Side-chain replacements in an antibody Fv modelled against Aquisphaera HPr

The target is the phosphocarrier protein HPr from Aquisphaera: METRVDADAECPAPVARREVTIVNAYGLHMRPSTRFVKLAGTFRSDVWVDFRGARANGKSLLEMTCLGAEHGTSLEIEAKGPDAEQAVAALAELVAAGFHMDDENS

The starting Fv is: VH: QVQLQQPGAELVKPGTSMKLSCKASGYTNKYYLMHWVKQRPGQGLEWIGMIFPLVDNIKYNENFKSKATLTVDKSSSTAYMQFSSLTSEDSAVYYCVRLEIDLDLSPNRIEYWGQGTTLTVSS VL: DIVLTQSPASLAVSLGQRATISCRASESVSDELDDHMHWYQQKPGQPPKLLIFRASKLQSGIPVRFSGSGSRTDFTLTINPVEADDVATYYCHQDLSDPPTFGSGTKLEIK

Backbone model:
């Protein structure tokens, strides 16, 4: 039986948040969601996206696609972990670039 | 196609520091990881660390934290690994490895290896 | 650190025959989505070359006589048929857990 109790198991993990706006014409469909999820997966931090009261796991393609965020709407990206600030910065840049969906210049 | 240029050989004395370079040429993008790998003669491969230049995120193998410093000069597309206080145990071939982050549902893994720099630490 | 144990350390195979190389991980290198095991070939004086990624996916430009299988802790690289160009050292590599690690290598020779 384990009797050791960690007095302070660990310092609170860093948390970062960023509000971003969808700029590509067709919004958060399968391809933008795939790009988001793939980039989020390179970070150790947990990643979430909040949209109109719904919260998606930023590393889940299904959950991200289900948000259905449209052009001109805003999301909040949140990350928690050792690279949270870097994760939010990279993901926010991806969103601001319209997920590099060049064929959506409408 | 990306190609990674590394110097072929370096001969240095113990106790010095030095910086190995890895220059990328060809089409490049900003979504990549640059890894460094050590291989001693006739031995296996050891991962040293990596840098994600987009956000300056760096990870080290614990065994190399006090030995190596990773940087990237984005304007010249050149990655660097700087050694502190070299010893004979640092004599090895050092590879830079560019791993592109696949943002699509591509079936391919896109990685490029430099030809390696043979570092000899000898008096 | 996840230790990758390759067997055999060296292997001599006749041209046209099958070569089988094993890699055993000290912990699972598979998650819900993928097997994070990769196979590399290295010839003297050259960098390693990726053959198989995510346990079983053949890299572009690699002959179909190379194949990979396995999951979790037990993985196999198969070369069938073995050709003279296959004389090299083969490494397994995991990148699920930090630090990423490599197997100790298997040297393939033609007998």
């Amino acid at each position: 039986m384990e009797t050791r109790v960690d007095a302070d198991a660990e310092c609170p993990a860093p948390v970062a948040r960023r509000e971003v706006t969808i700029v590509n014409a067709y919004g958060l469909h399968m391809r933008p969601s795939t790009r988001f999820v793939k980039l989020a997966g390179t970070f150790r931090s947990d990643v979430w996206v909040d949209f109109r009261g719904a919260r998606a796991n930023g590393k889940s393609l299904l959950e991200m696609t289900c948000l259905g965020a449209e052009h001109g709407t805003s999301l909040e990206i949140e990350a928690k972990g050792p690279d949270a600030e870097q994760a939010v910065a990279a993901l926010a840049e991806l969103v601001a670039a319209g997920f590099h969906m060049d064929d959506e210049n409408s | 196609q990306v190609q990674l240029q590394q110097p072929g050989a370096e001969l240095v004395k113990p106790g010095t520091s030095m910086k190995l370079s890895c220059k990328a040429s060809g089409y490049t993008n900003k979504y990549y990881l640059m890894h460094w790998v050590k291989q001693r003669p006739g031995q296996g491969l050891e991962w040293i660390g990596m840098i994600f230049p987009l956000v300056d995120n760096i990870k080290y193998n614990e065994n190399f934290k006090s030995k190596a410093t990773l940087t990237v000069d984005k304007s010249s597309s050149t990655a660097y690994m700087q050694f502190s206080s070299l010893t004979s145990e640092d004599s090895a071939v050092y590879y830079c490895v560019r791993l592109e982050i696949d943002l699509d549902l591509s079936p391919n893994r896109i990685e490029y290896w430099g030809q390696g720099t043979t570092l000899t630490v000898s008096s | 650190d996840i230790v990758l144990t390759q067997s055999p350390a060296s292997l001599a195979v006749s041209l046209g025959q099958r070569a089988t190389i094993s890699c055993r991980a000290s912990e699972s290198v598979s998650d819900e989505l993928d097997d994070h095991m990769h196979w590399y070939q290295q010839k003297p004086g050259q960098p390693p070359k990726l053959l198989i990624f995510r346990a079983s996916k053949l890299q572009s430009g690699i002959p179909v006589r190379f194949s990979g299988s396995g999951s979790r802790t037990d993985f196999t690289l198969t070369i069938n048929p073995v050709e003279a160009d296959d004389v090299a050292t083969y490494y397994c590599h995991q990148d699920l857990s930090d630090p990423p690690t490599f197997g100790s290598g298997t040297k393939l020779e033609i007998k």

The site spans helical residues of HPr, including Thr34, Arg35, Lys38, Leu39, Gln86 and Glu93, and the loop residues Phe43, Arg44, Asp83 and His100. Binder residues are marked VH or VL, and all others belong to HPr. Numbering is sequential along each chain and follows no antibody scheme. Every structure and outcome here is computed, not measured. Each candidate is compared with its parent, the best design so far. The first parent has no reliably placed complex.

With VH Tyr31Ser + VH Ile101Gln + VH Asp104Glu, the first candidate is predicted to grip HPr less well. An aromatic ring and a hydrophobic side chain give way to polar groups, but neither design docks reliably, so contacts cannot explain the loss.

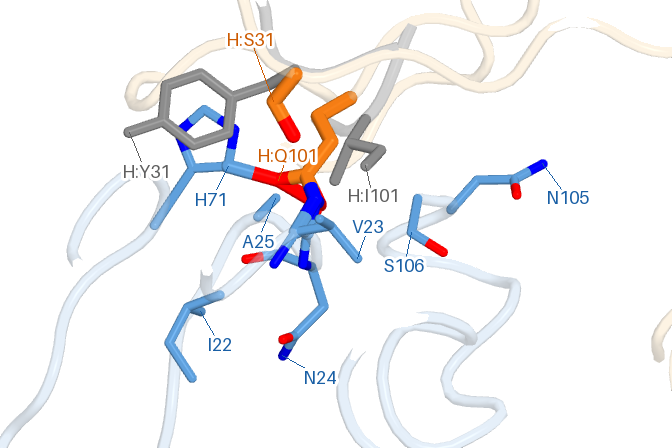
VH Ile101Gln and VH Tyr31Ser near HPr Asn24 and His71, with the parent overlaid on the new pose, old side chains gray, new ones orange and target residues blue. These views use one predicted model apiece and draw its polar contacts as dashes; the text follows the consensus of the predictions, so the two can differ.

With VH Leu54Pro + VH Asp104Thr + VH Leu105Met introduced, predicted affinity falls. Proline restricts the CDR-H2 backbone and threonine removes a CDR-H3 charge, but the pose remains uncertain and the cause unknown.

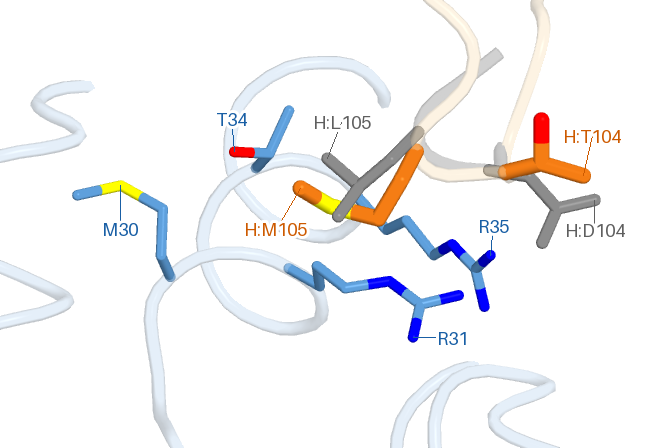
VH Asp104Thr and VH Leu105Met near HPr Arg31, Thr34 and Arg35, with the parent overlaid on the new pose.

The computed outcome of VH Asp104Arg is a gain in binding, and this candidate becomes the parent. The Fv now has a defined pose, in which the arginine grazes HPr Arg35 and Lys38. Such faint contact between positive residues does not explain the gain.

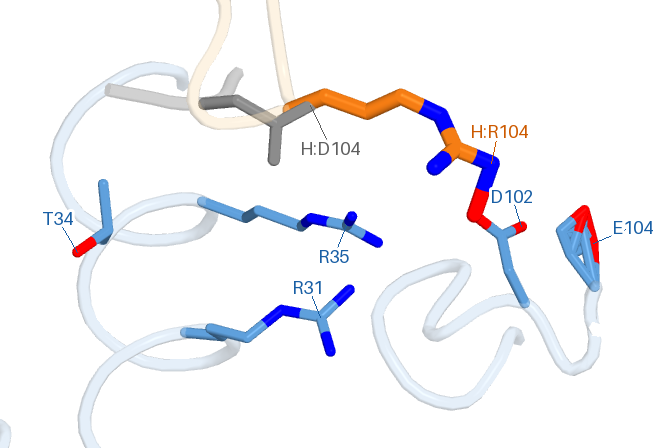
VH Asp104Arg near HPr Arg31, Thr34 and Arg35.

VH Leu105Phe leaves the Fv a much weaker predicted binder. The leucine rests against HPr Arg31 and Thr34, whereas the phenylalanine candidate cannot be placed reliably. The larger ring may fit poorly in this parent's arrangement.

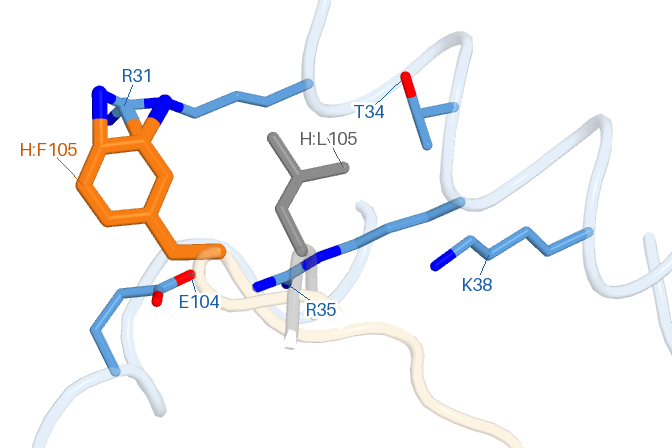
VH Leu105Phe near HPr Arg31, Thr34 and Lys38.

Following VH Leu54Val, modelled binding is greatly reduced. The leucine lies against HPr Glu93, and with valine the pose becomes uncertain. A shorter side chain that branches near the backbone may fail to reproduce that packing.

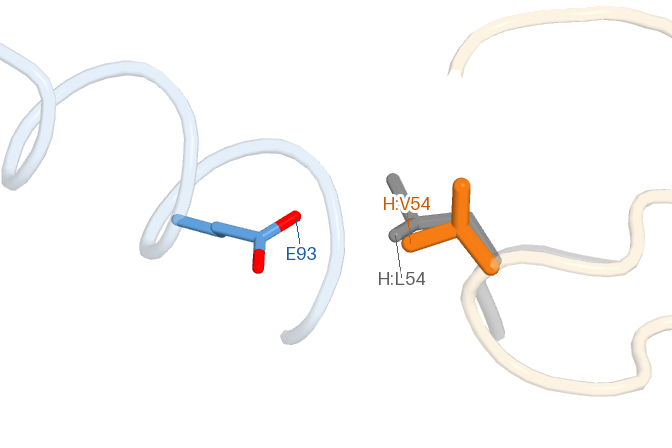
VH Leu54Val beside HPr Glu93, with the candidate overlaid on the parent's pose.

In the same parent, VH Asp102Tyr sharply reduces predicted binding. The aspartate only brushes HPr Lys38, yet a bulky ring in its place leaves no dependable pose. So light a contact explains little.

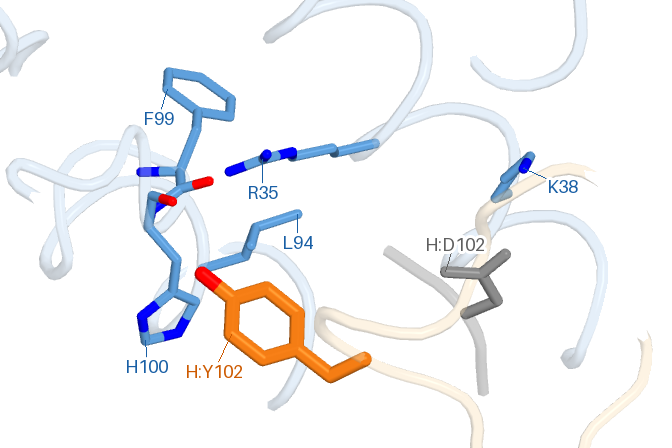
VH Asp102Tyr near HPr Arg35, Lys38 and His100, with the candidate overlaid on the parent's pose.

With VH Asp102Val, the Fv is expected to grip HPr far less well. The pose again dissolves, so large size cannot be the only problem. Both replacements are more hydrophobic than aspartate, suggesting that this position beside HPr Lys38 prefers a polar side chain.

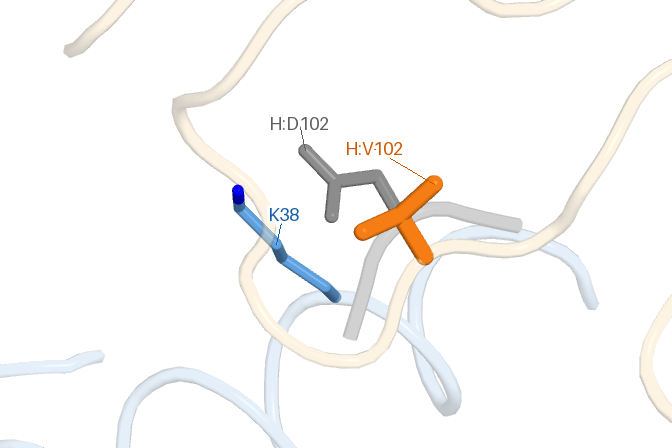
VH Asp102Val beside HPr Lys38, with the candidate overlaid on the parent's pose.

With VH Leu54Arg + VH Asn57Arg + VH Leu103Asp introduced, computed affinity falls steeply. In the parent, VH Leu54 meets HPr Glu93, and VH Asn57 packs against Phe43 and Gln86 while hydrogen bonding to Asp83. VH Leu103 covers Arg35 and Leu39, with a backbone hydrogen bond to the former. Charging all three packing positions leaves no settled pose, though their separate costs are unknown.

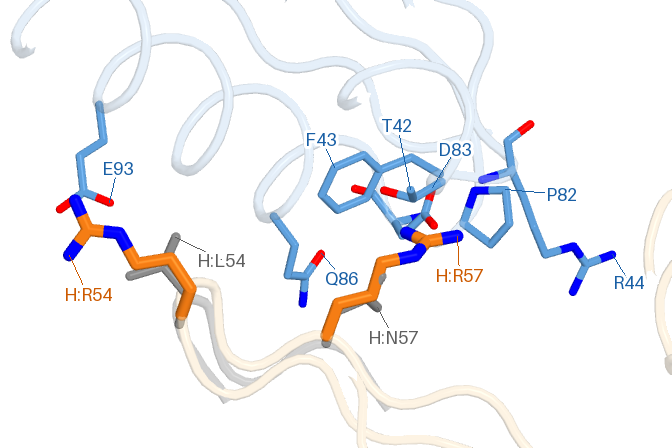
VH Asn57Arg and VH Leu54Arg near HPr Phe43, Asp83 and Glu93, with the candidate overlaid on the parent's pose.

The predicted outcome of VH Asn57Leu is a large gain in binding, and the replacement is kept. Leucine gives up the hydrogen bond to HPr Asp83 but packs against Phe43, Asp83 and Gln86, probably suiting the aromatic ring better than an amide does. VH Lys59 gains a salt bridge to Asp83 and stops packing against Arg44, although it lies close to that like charge. VL Leu96 gains a backbone hydrogen bond to Arg44, while VH Leu103 loses its own to Arg35.

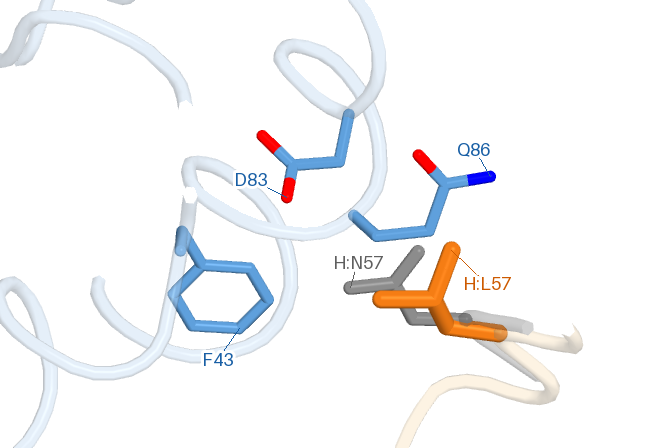
VH Asn57Leu with HPr Phe43, Asp83 and Gln86.

VH Leu105Phe, tried in this new parent, leaves the Fv an about equally good predicted binder and is not adopted. Either side chain rests on HPr Thr34. The ring's earlier cost therefore seems to depend on the surrounding interface.

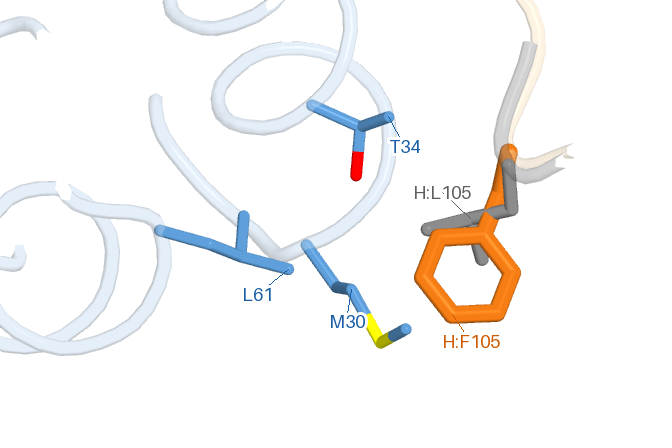
VH Leu105Phe near HPr Met30, Thr34 and Leu61.

Following VH Tyr31Phe + VH Leu105Gly + VL Leu96Thr, predicted binding is much reduced. VH Phe31 keeps the packing on HPr Leu39 and His100 and reaches Glu93 and Leu94, but loses the tyrosine's hydrogen bond to His100. Glycine abandons Thr34 and merely grazes Lys38, and threonine loses the backbone bond to Arg44. The pose shifts, breaking the bridge from VH Lys59 to Asp83 and a backbone bond between VH Arg104 and Lys38. No single replacement can be blamed.

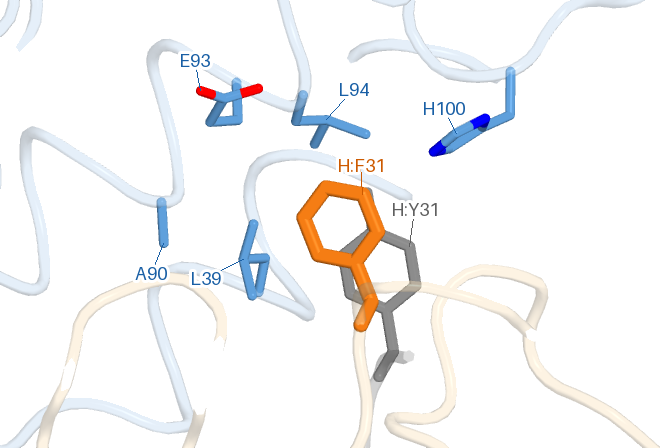
VH Tyr31Phe with HPr Leu39, Glu93, Leu94 and His100.

In this Fv, VH Tyr31Trp + VL Leu96Glu + VL Ser97Asp greatly reduces modelled binding. Tryptophan packs against HPr Leu39, Glu93 and Leu94 but loses His100 altogether. The VL positions, previously bonded to or brushing Arg44, make no lasting contact. Placing acids near an arginine thus does not guarantee a salt bridge.

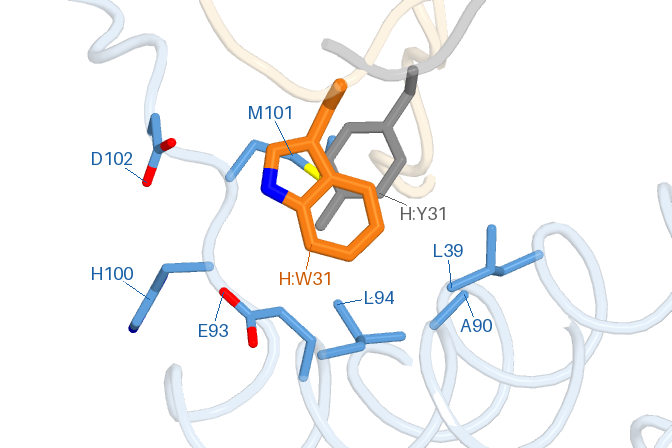
VH Tyr31Trp near HPr Leu39, Glu93, Leu94 and His100.

With VH Asn29Ser + VH Leu105Phe + VL Leu96Phe, the Fv is predicted to grip HPr better, and all three are carried forward. VH position 29 still makes no steady contact, VH Phe105 still rests on Thr34, and VL Phe96 retains the backbone bond to Arg44. These contacts do not explain the gain. Since VH Leu105Phe alone was neutral in this parent, the benefit presumably involves at least one of its companions.

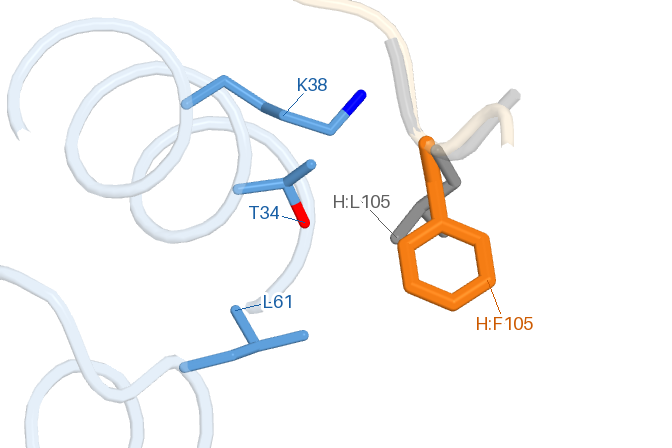
VH Leu105Phe near HPr Thr34, Lys38 and Leu61.

With VH Leu57Met + VH Arg104Asp + VL Asp95Lys introduced, expected affinity falls. Methionine keeps the leucine's partners, HPr Phe43, Asp83 and Gln86, and VH Asp104 trades a backbone bond to Lys38 for a salt bridge to Arg35. VL Lys95 loses the backbone bond to Arg44, perhaps through repulsion. Also lost are the packing of VH Phe52 on Leu39, the bridge from VH Lys59 to Asp83, and the backbone bond between VH Asp102 and Lys38. Together these may outweigh the new bridge.

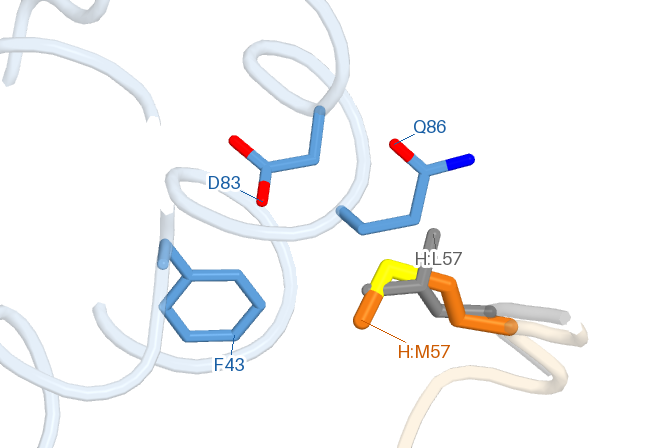
VH Leu57Met with HPr Phe43, Asp83 and Gln86.

The computed outcome of VH Leu54Ile + VH Leu57Ile + VH Ser106Asp is a large loss of binding. In the parent, VH Leu54 skims HPr Ala90 and Glu93, VH Leu57 occupies the Phe43 patch, and VH Ser106 shares a backbone hydrogen bond with Lys38. The candidate has no reliable pose. Isoleucine branches near the backbone, as valine does, so shape may matter in CDR-H2, although the new acid could also be responsible.

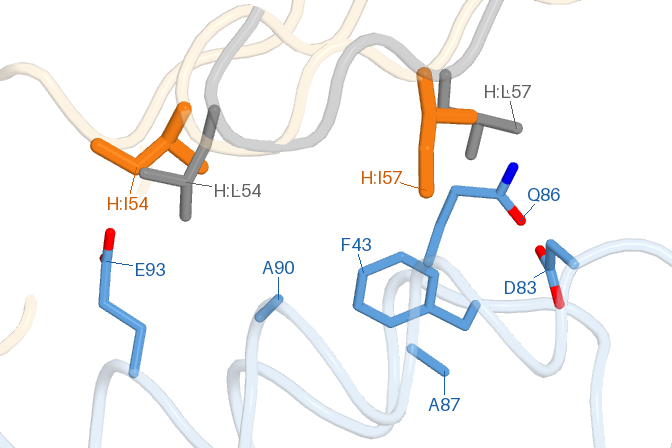
VH Leu57Ile and VH Leu54Ile near HPr Phe43, Gln86 and Glu93, with the candidate overlaid on the parent's pose.

VH Asp102Gln + VH Arg104Asp + VL Pro100Ser leaves the Fv a stronger predicted binder, and all three are kept. VH Asp104 again forms a salt bridge to HPr Arg35, while VL position 100 stays out of steady contact. VH positions 102, 104 and 106 all lose their backbone bonds with Lys38, which the still polar VH Gln102 only brushes. The bridge plausibly helps, but it is never tested alone and also appears in a losing candidate.

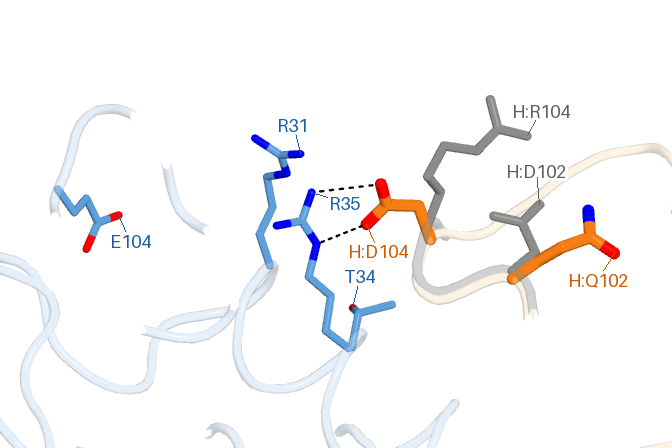
VH Arg104Asp and VH Asp102Gln near HPr Arg31, Thr34 and Arg35.

This candidate is the best overall, with a confidently modelled interface and far better predicted binding than the start. It carries VH Asn29Ser + VH Asn57Leu + VH Asp102Gln + VH Leu105Phe + VL Leu96Phe + VL Pro100Ser, with VH position 104 back to aspartate.

Its sequence is: VH: QVQLQQPGAELVKPGTSMKLSCKASGYTSKYYLMHWVKQRPGQGLEWIGMIFPLVDLIKYNENFKSKATLTVDKSSSTAYMQFSSLTSEDSAVYYCVRLEIQLDFSPNRIEYWGQGTTLTVSS VL: DIVLTQSPASLAVSLGQRATISCRASESVSDELDDHMHWYQQKPGQPPKLLIFRASKLQSGIPVRFSGSGSRTDFTLTINPVEADDVATYYCHQDFSDPSTFGSGTKLEIK

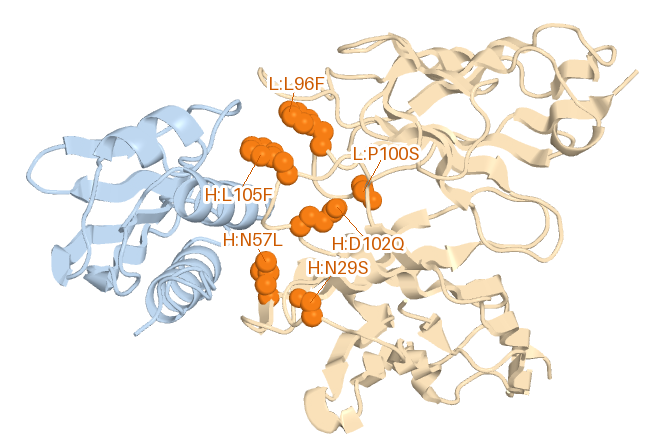
The final complex, with HPr pale blue, the Fv pale orange and side chains that differ from the start as orange spheres.

The predictions favor a hydrophobic core over HPr Leu39 and Phe43, supplied by VH Phe52, Val55, Leu57 and Leu103. Leucine at VH 57 has the clearest support. VH Tyr31 adds a ring on Leu39 and a hydrogen bond to His100, VH Ile101 covers Thr42, and VH Phe105 lies against Thr34 and Leu61.

Around this core, the favored design pairs opposite charges: VH Lys30 with HPr Glu93, VH Lys59 with Asp83, VH Asp104 with Arg35, and VL Asp98 with Arg44. VL Asp95 and Phe96 also hold Arg44 through backbone hydrogen bonds. The preferences at VH 104 and 105 depend on the rest of the design.

The models argue against valine at VH 54 and against tyrosine or valine at VH 102, where a polar residue appears more suitable. On weaker evidence from combined replacements, they also disfavor charging the packing positions VH 54, 57 and 103, replacing VH Tyr31, and any CDR-L3 change that releases HPr Arg44.